Target, thioredoxin: MASNVTDKSFEEEVLKSDLPVLVDFWAEWCSPCRMLTPIIEEISKDLESKVKVLKMNIDENPEIPSKYGIRSIPTVMLFKNGEQKDTKVGLHQKNSLIEWINNNI

Starting nanobody, numbered sequentially along its chain: QLQLVESGGGLVQAGGSLRLSCTASGRSGMMGWFRQGPGKEREFVARIIVINGRTYYADSVKGRFTISRDNAKNTLYLQMNSLKSEDTAVYYCAAKSPGNYALTNLWDSWGKGTRVTVSS

Computed backbone of the complex, before any changes:
């Protein structure tokens, strides 16, 4: 199950991570975010040893989404070695996301 | 966009209470109240997430105002207690349209407002 990350924990859990990190930006009022959740959980299990999967609630954590220019949700963002690698906006199918992750890690 | 119609505004003495209502033409995932005082910019007051009832408030109204919603009537409420002269404003009901997940223009449906005047 993907863990939560906060404004306060982001540096330690994302930027200092030994593994590439996928961050899912979401909110409770976002219907397509809820549709993406089971897909993200499957990816977290399938790629457990290759990518760390975290979720950030943008209503509770306004600082990081603002810093990285998140303009709509759902948005997933890949980080590697402390740097933002790429971003995908909107709802995507599992196979599309896995291919995208593999191309960027 | 949703049609939003506010009611319940009026003149009230400081320390008094007032309840605003807003009827929506359809369902929204998130609704809220904003206000615009004389010579001021529109400011956030409160919002509610419809699916679970979670609420958020501006610091200036915490503990005095309560946002709530009647799901069956598609009606949003703002209970305003311990009113102060600085609460004088036009109060606007706002909502996100179904399908709008853009953060920069999230509040895309607005009522025409209801005036609240708090006399000292």
């Amino acid at each position: 199950m993907a863990s939560n990350v906060t404004d306060k924990s982001f540096e330690e859990e994302v930027l200092k991570s030994d593994l590439p990190v996928l961050v899912d930006f979401w909110a409770e009022w976002c219907s397509p975010c809820r549709m993406l959740t089971p897909i993200i959980e499957e990816i977290s299990k399938d790629l457990e040893s290759k990518v760390k999967v975290l979720k950030m609630n943008i209503d509770e954590n306004p600082e990081i989404p603002s810093k990285y220019g998140i303009r709509s949700i759902p948005t997933v963002m890949l980080f590697k070695n402390g740097e933002q690698k790429d971003t995908k906006v909107g709802l995507h199918q599992k196979n599309s996301l896995i291919e995208w992750i593999n191309n960027n890690i | 966009q949703l049609q939003l119609v506010e009611s319940g505004g009026g003149l009230v003495q400081a320390g008094g209470s007032l309840r605003l209502s807003c009827t929506a033409s359809g369902r929204s995932g998130m609704m809220g109240w904003f206000r615009q005082g004389p010579g001021k910019e529109r400011e956030f007051v409160a919002r509610i997430i419809v699916i679970n009832g979670r609420t958020y408030y501006a610091d200036s109204v915490k503990g005095r105002f309560t946002i709530s919603r009647d799901n069956a009537k598609n009606t949003l409420y703002l209970q305003m207690n311990s009113l102060k002269s600085e609460d004088t404003a036009v109060y606007y009901c706002a909502a996100k349209s179904p399908g709008n997940y853009a953060l920069t223009n999230l509040w895309d449906s607005w009522g025409k407002g209801t005036r609240v005047t708090v006399s000292s």

All structures and binding effects described here are predicted by computer, and none has been measured in a laboratory.

## Tyr101→His

What happens when histidine replaces the nanobody's Tyr101?

The mutant is a far poorer predicted binder. Tyr101 rests against the target's Trp29, Cys30, Pro32 and Ile73, and its backbone hydrogen-bonds to that of Ile73. With histidine, the nanobody cannot be placed reliably on the target. The smaller, more polar ring probably covers this largely nonpolar patch less well.

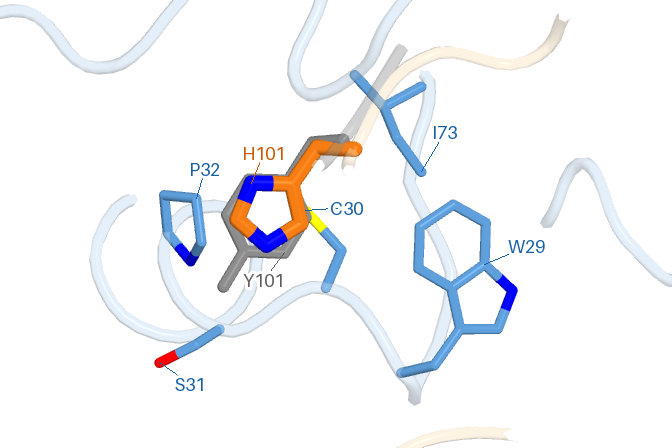
Tyr101→His, with the old side chain in gray, the new one in orange and target Trp29, Cys30, Ser31, Pro32 and Ile73 in blue. Each close-up shows one of several predicted models, with close polar atoms joined by dashes; the discussion ignores those that don't recur across predictions.

## Leu103→Gln

How does glutamine fare in place of the binder's Leu103?

It brings a large predicted loss. Leucine sits among the target's Trp29, Ile70, Arg71, Ser72 and Ile73, with a main-chain hydrogen bond to Arg71, whereas the mutant yields no dependable model of the complex. Burying a polar amide beside tryptophan and isoleucine side chains is likely to be costly.

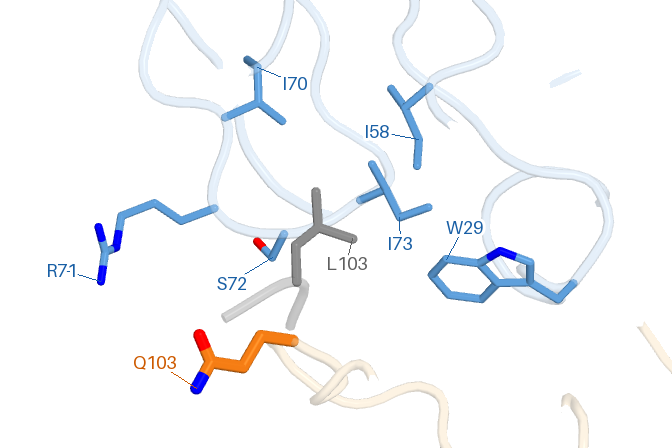
Leu103→Gln, overlaid on the parent's pose, with target Trp29, Ile58 and Ile70 through Ile73.

## Lys96→His

What does histidine do at the binder's Lys96?

This mutation is predicted to impair binding. Lysine lies against the target's Trp29, and with histidine the binding arrangement becomes uncertain. Lysine's long, flexible chain may reach the tryptophan in a way that a short, rigid ring cannot.

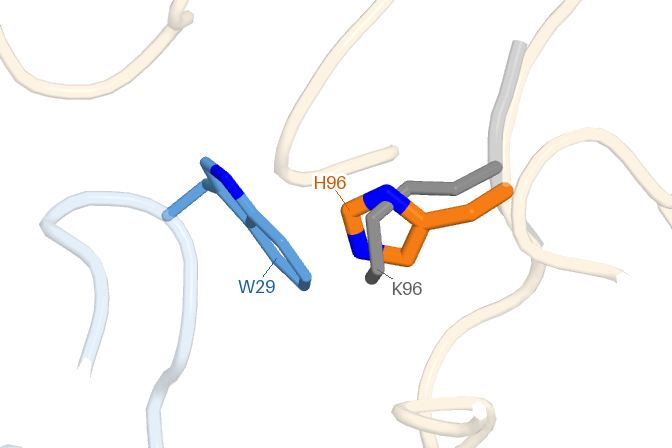
Lys96→His beside target Trp29.

## Ala102→Ser

Does adding a hydroxyl through the binder mutation Ala102→Ser matter?

The mutant comes out ahead in the prediction and becomes the parent sequence. Alanine and serine both only graze the target's Arg71 and Ser72. A hydroxyl might suit these polar neighbors, but the contacts do not explain the gain.

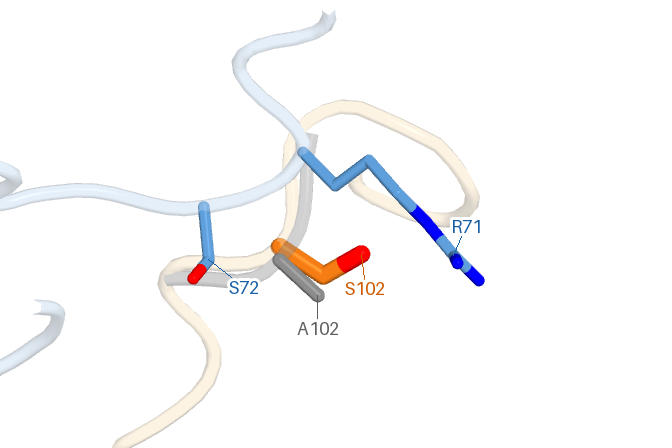
Ala102→Ser near target Arg71 and Ser72.

## Gly29→Leu

What follows when the binder's Gly29 becomes leucine?

The result is a better predicted binder, and Leu29 joins Ser102 in the parent sequence. Glycine hardly reaches the target's Trp29, while leucine settles against it. The binder's Met30 and Leu106 lose their contacts with that tryptophan, so the new hydrophobic contact apparently outweighs what it displaces.

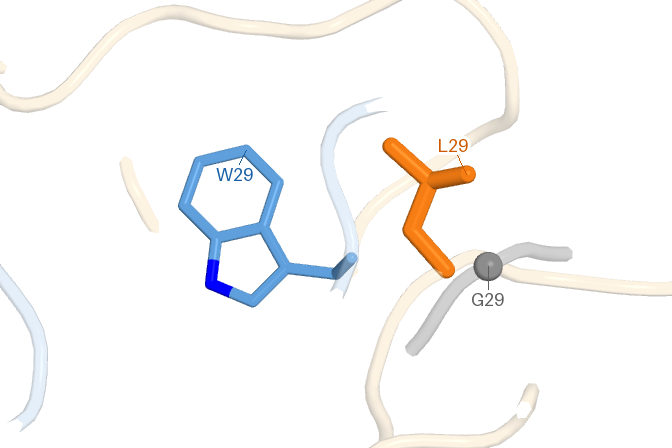
Gly29→Leu next to target Trp29.

## Arg54→Lys

How does exchanging the binder's Arg54 for lysine affect the design?

Predicted binding is about the same, and the parent sequence keeps arginine. Both positively charged side chains form salt bridges with the target's Glu28 and Glu60, which may explain the tie. The binder's Tyr56 loses its packing against Glu60 at no evident cost.

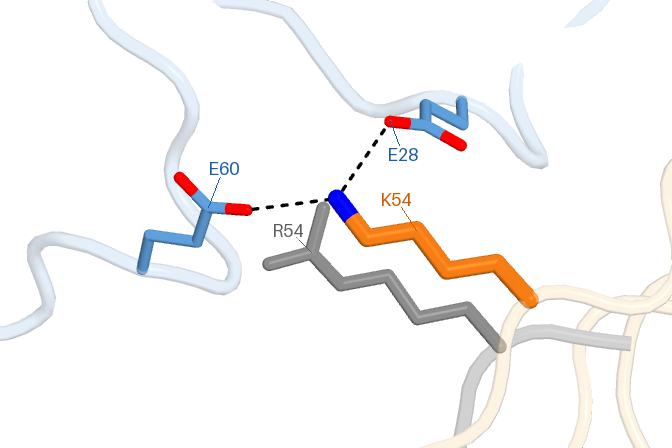
Arg54→Lys with target Glu28 and Glu60.

## Ile49→Val

What is the effect of shortening the binder's Ile49 to valine?

It is a predicted loss. Isoleucine touches both Glu28 and Trp29 of the target, but valine reaches only Trp29, and the binder's Tyr56 no longer rests on target Glu60. Isoleucine's extra carbon seems to help fill this part of the interface.

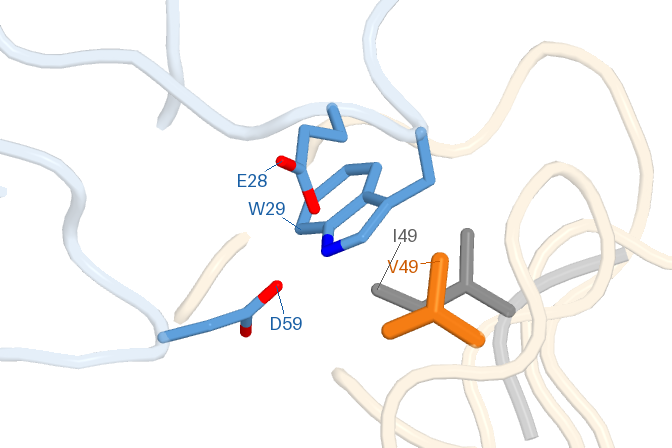
Ile49→Val among target Glu28, Trp29 and Asp59.

## Leu29→Ser

How does serine compare with leucine at binder position 29?

Serine comes out behind in the prediction, so leucine stays. Close packing against the target's Trp29 dwindles to a glancing touch, and the binder's Tyr101 also loses contact with that tryptophan. Since glycine and serine both trail leucine, the position appears to reward nonpolar bulk.

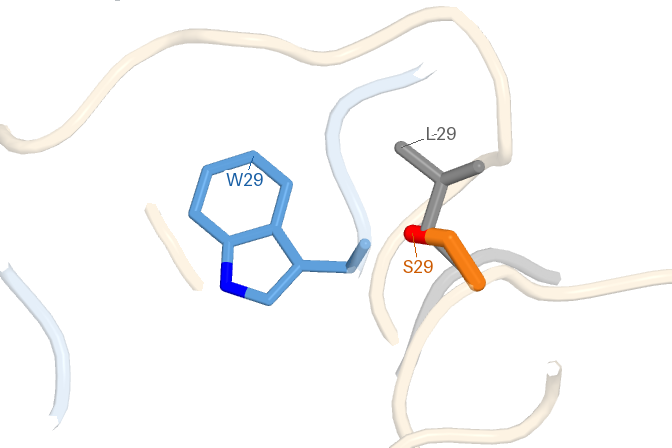
Leu29→Ser alongside target Trp29.

## Trp107→Phe

What comes of replacing the binder's Trp107 with phenylalanine?

The mutation is predicted to improve binding and is carried into the parent sequence. Neither residue makes lasting contact with the target, but the binder's Met30 regains its place against target Trp29. The benefit may be indirect, with the smaller ring letting nearby binder residues settle differently.

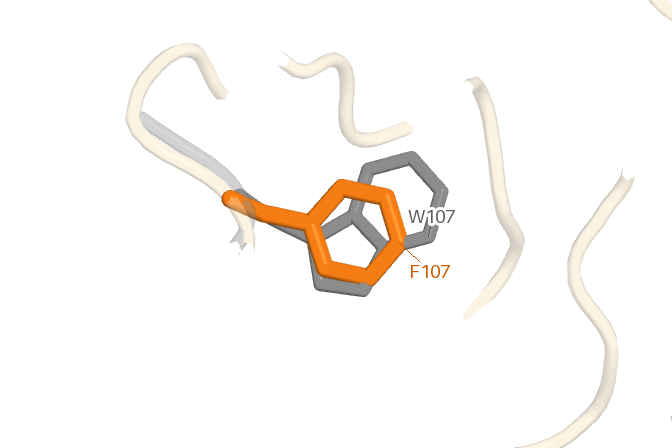
Trp107→Phe, with no target residue near enough to be shown.

## Tyr101→Ile

How does the design respond to isoleucine at the binder's Tyr101?

It falls far behind in the prediction. Tyrosine spans the target's Trp29, Cys30, Pro32 and Ile73, but the isoleucine mutant has no trustworthy bound position. Hydrophobicity alone seems insufficient: taken with histidine, this suggests that the patch needs the size and shape of tyrosine's ring.

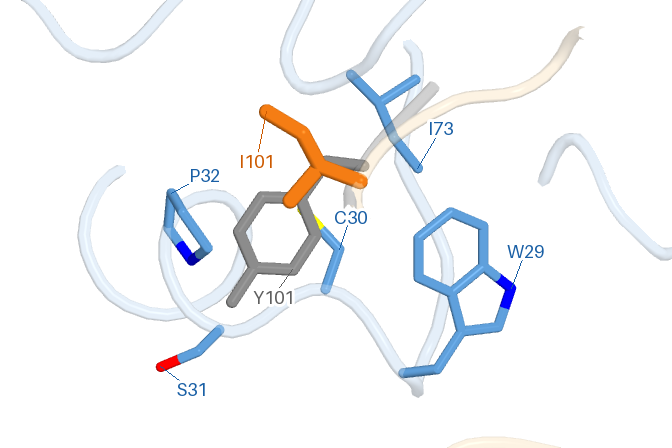
Tyr101→Ile facing target Trp29 through Pro32 and Ile73.

## Ile51→Ser

What if the binder's Ile51 becomes serine?

This mutant is a poorer predicted binder. In the parent sequence, isoleucine leans on the target's Glu28. Serine scarcely meets it, and the binder's Met30 loses its contact with target Trp29. Even a charged residue such as glutamate offers carbon atoms to pack against, and serine is probably too short to use them.

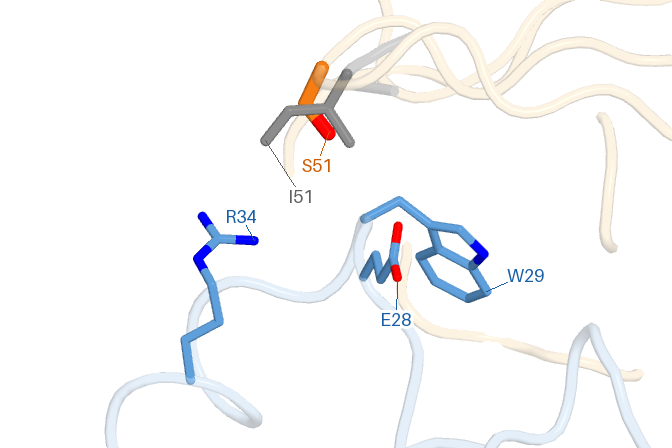
Ile51→Ser with target Glu28, Trp29 and Arg34.

## Leu103→Val

Where does valine rank against the binder's Leu103?

The two are about level in the prediction, and leucine is retained. Both contact the target's Trp29, Ile58 and Ile70 through Ile73, and both make the backbone hydrogen bond to Arg71. Nearby, binder Tyr101 loses packing against target Ile73 but gains a hydrogen bond to target Ser31, while binder Ser102 gains one to the Arg71 backbone. Set beside glutamine, valine suggests that nonpolar character matters more here than exact length.

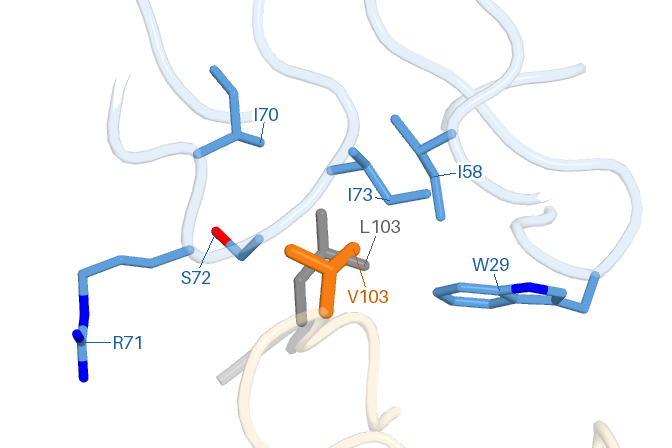
Leu103→Val among target Trp29, Ile58 and Ile70 through Ile73.

## Arg54→Asn

What happens when neutral asparagine takes over from the binder's Arg54?

Predicted binding is essentially unchanged, and arginine remains. In the current parent sequence, Arg54 forms a salt bridge with the target's Glu60, which asparagine only brushes. The bridge may contribute little overall, as often happens when water competes for both charges.

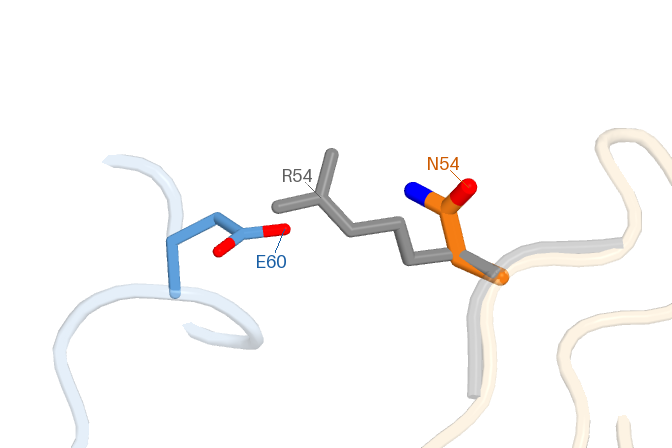
Arg54→Asn near target Glu60.

## Arg54→Ser

How does serine perform in place of the binder's Arg54?

There is no clear predicted gain or loss, so the parent sequence stands. Serine gives up the bridge to target Glu60 and has no persistent contact of its own. The binder's Arg47 loses its salt bridge to target Asp59, Tyr56 its packing on that aspartate, and Met30 its contact with target Trp29. New packing of binder Ile51 against Trp29 and of binder Asn52 against target Glu28 may compensate.

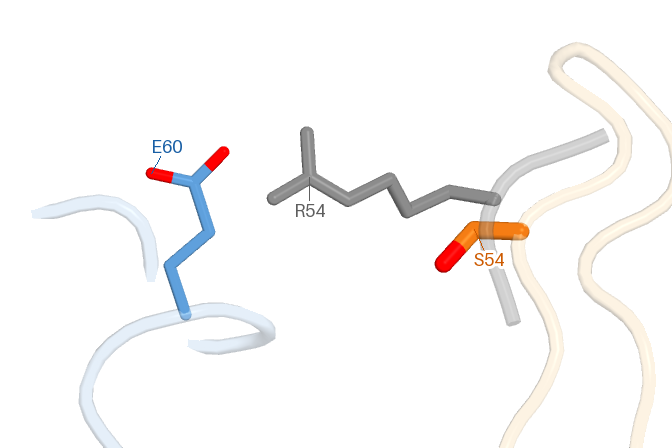
Arg54→Ser with target Glu60.

## Tyr101→Gly

What results from changing the binder's Tyr101 to glycine?

The predicted loss is large. Nothing replaces the ring that covers the target's Trp29, Cys30, Pro32 and Ile73, and the complex can no longer be modelled with confidence. Glycine still has the backbone atoms needed to hydrogen-bond with Ile73, but lost packing and added flexibility probably leave the loop poorly anchored.

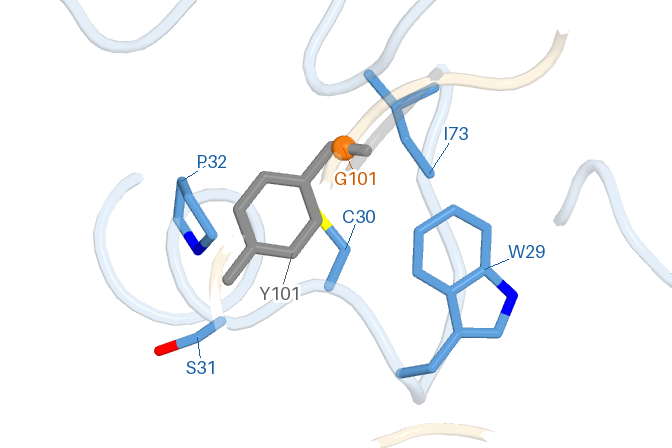
Tyr101→Gly beside target Trp29 through Pro32 and Ile73.

## Tyr56→Lys

What does a positive charge do when lysine replaces the binder's Tyr56?

The mutant is a comparable predicted binder and is not carried forward. Tyrosine lies against the target's Asp59 and Glu60 and hydrogen-bonds to Glu60. Despite its complementary charge, lysine engages neither consistently, and binder Arg47 loses its salt bridge to Asp59. Binder Ile51 gains contact with target Trp29, which may offset these losses.

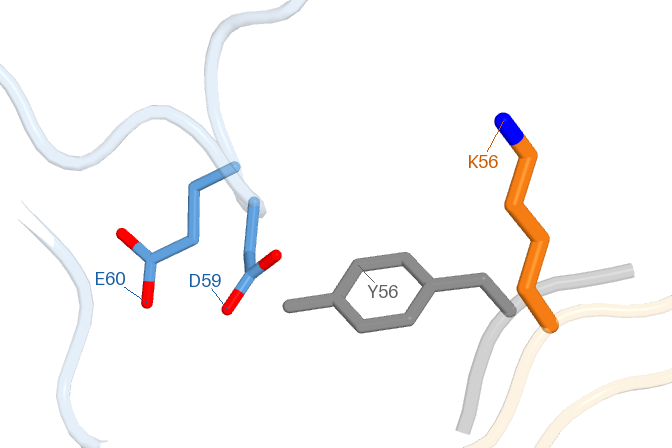
Tyr56→Lys near target Asp59 and Glu60.

## What thioredoxin wants from a binder

The best design overall combines Gly29→Leu, Ala102→Ser and Trp107→Phe. It is a far better predicted binder than the starting nanobody, and its interface is modelled with confidence.

Its sequence: QLQLVESGGGLVQAGGSLRLSCTASGRSLMMGWFRQGPGKEREFVARIIVINGRTYYADSVKGRFTISRDNAKNTLYLQMNSLKSEDTAVYYCAAKSPGNYSLTNLFDSWGKGTRVTVSS

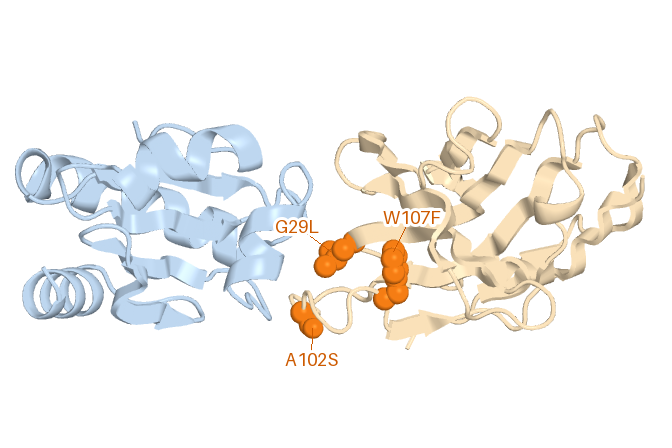
The whole final complex, with thioredoxin in pale blue, the nanobody in pale orange and the side chains that differ from the start as orange spheres.

The predictions favor a binder that surrounds the target's Trp29 and covers the neighboring surface at Pro32 and Ile70 through Ile73. Binder positions 101 and 103 carry this interface, each combining side-chain packing with a backbone hydrogen bond. Position 101 strongly prefers tyrosine to histidine, isoleucine or glycine. Position 103 accepts nonpolar leucine or valine, but not glutamine.

Around the target's Glu28 and Trp29, the predictions favor binder side chains with enough reach to pack: Leu29, Ile49, Ile51 and Lys96. The binder's Ser102 and Phe107 are also favored, although direct contacts do not account for either.

Pairing with the target's Asp59 and Glu60 appears less important, since binder positions 54 and 56 can give up those contacts with little predicted effect. The changes to avoid, by these predictions, are replacing the binder's Tyr101, making position 103 polar, putting histidine at 96, and shrinking the side chains at 29, 49 or 51.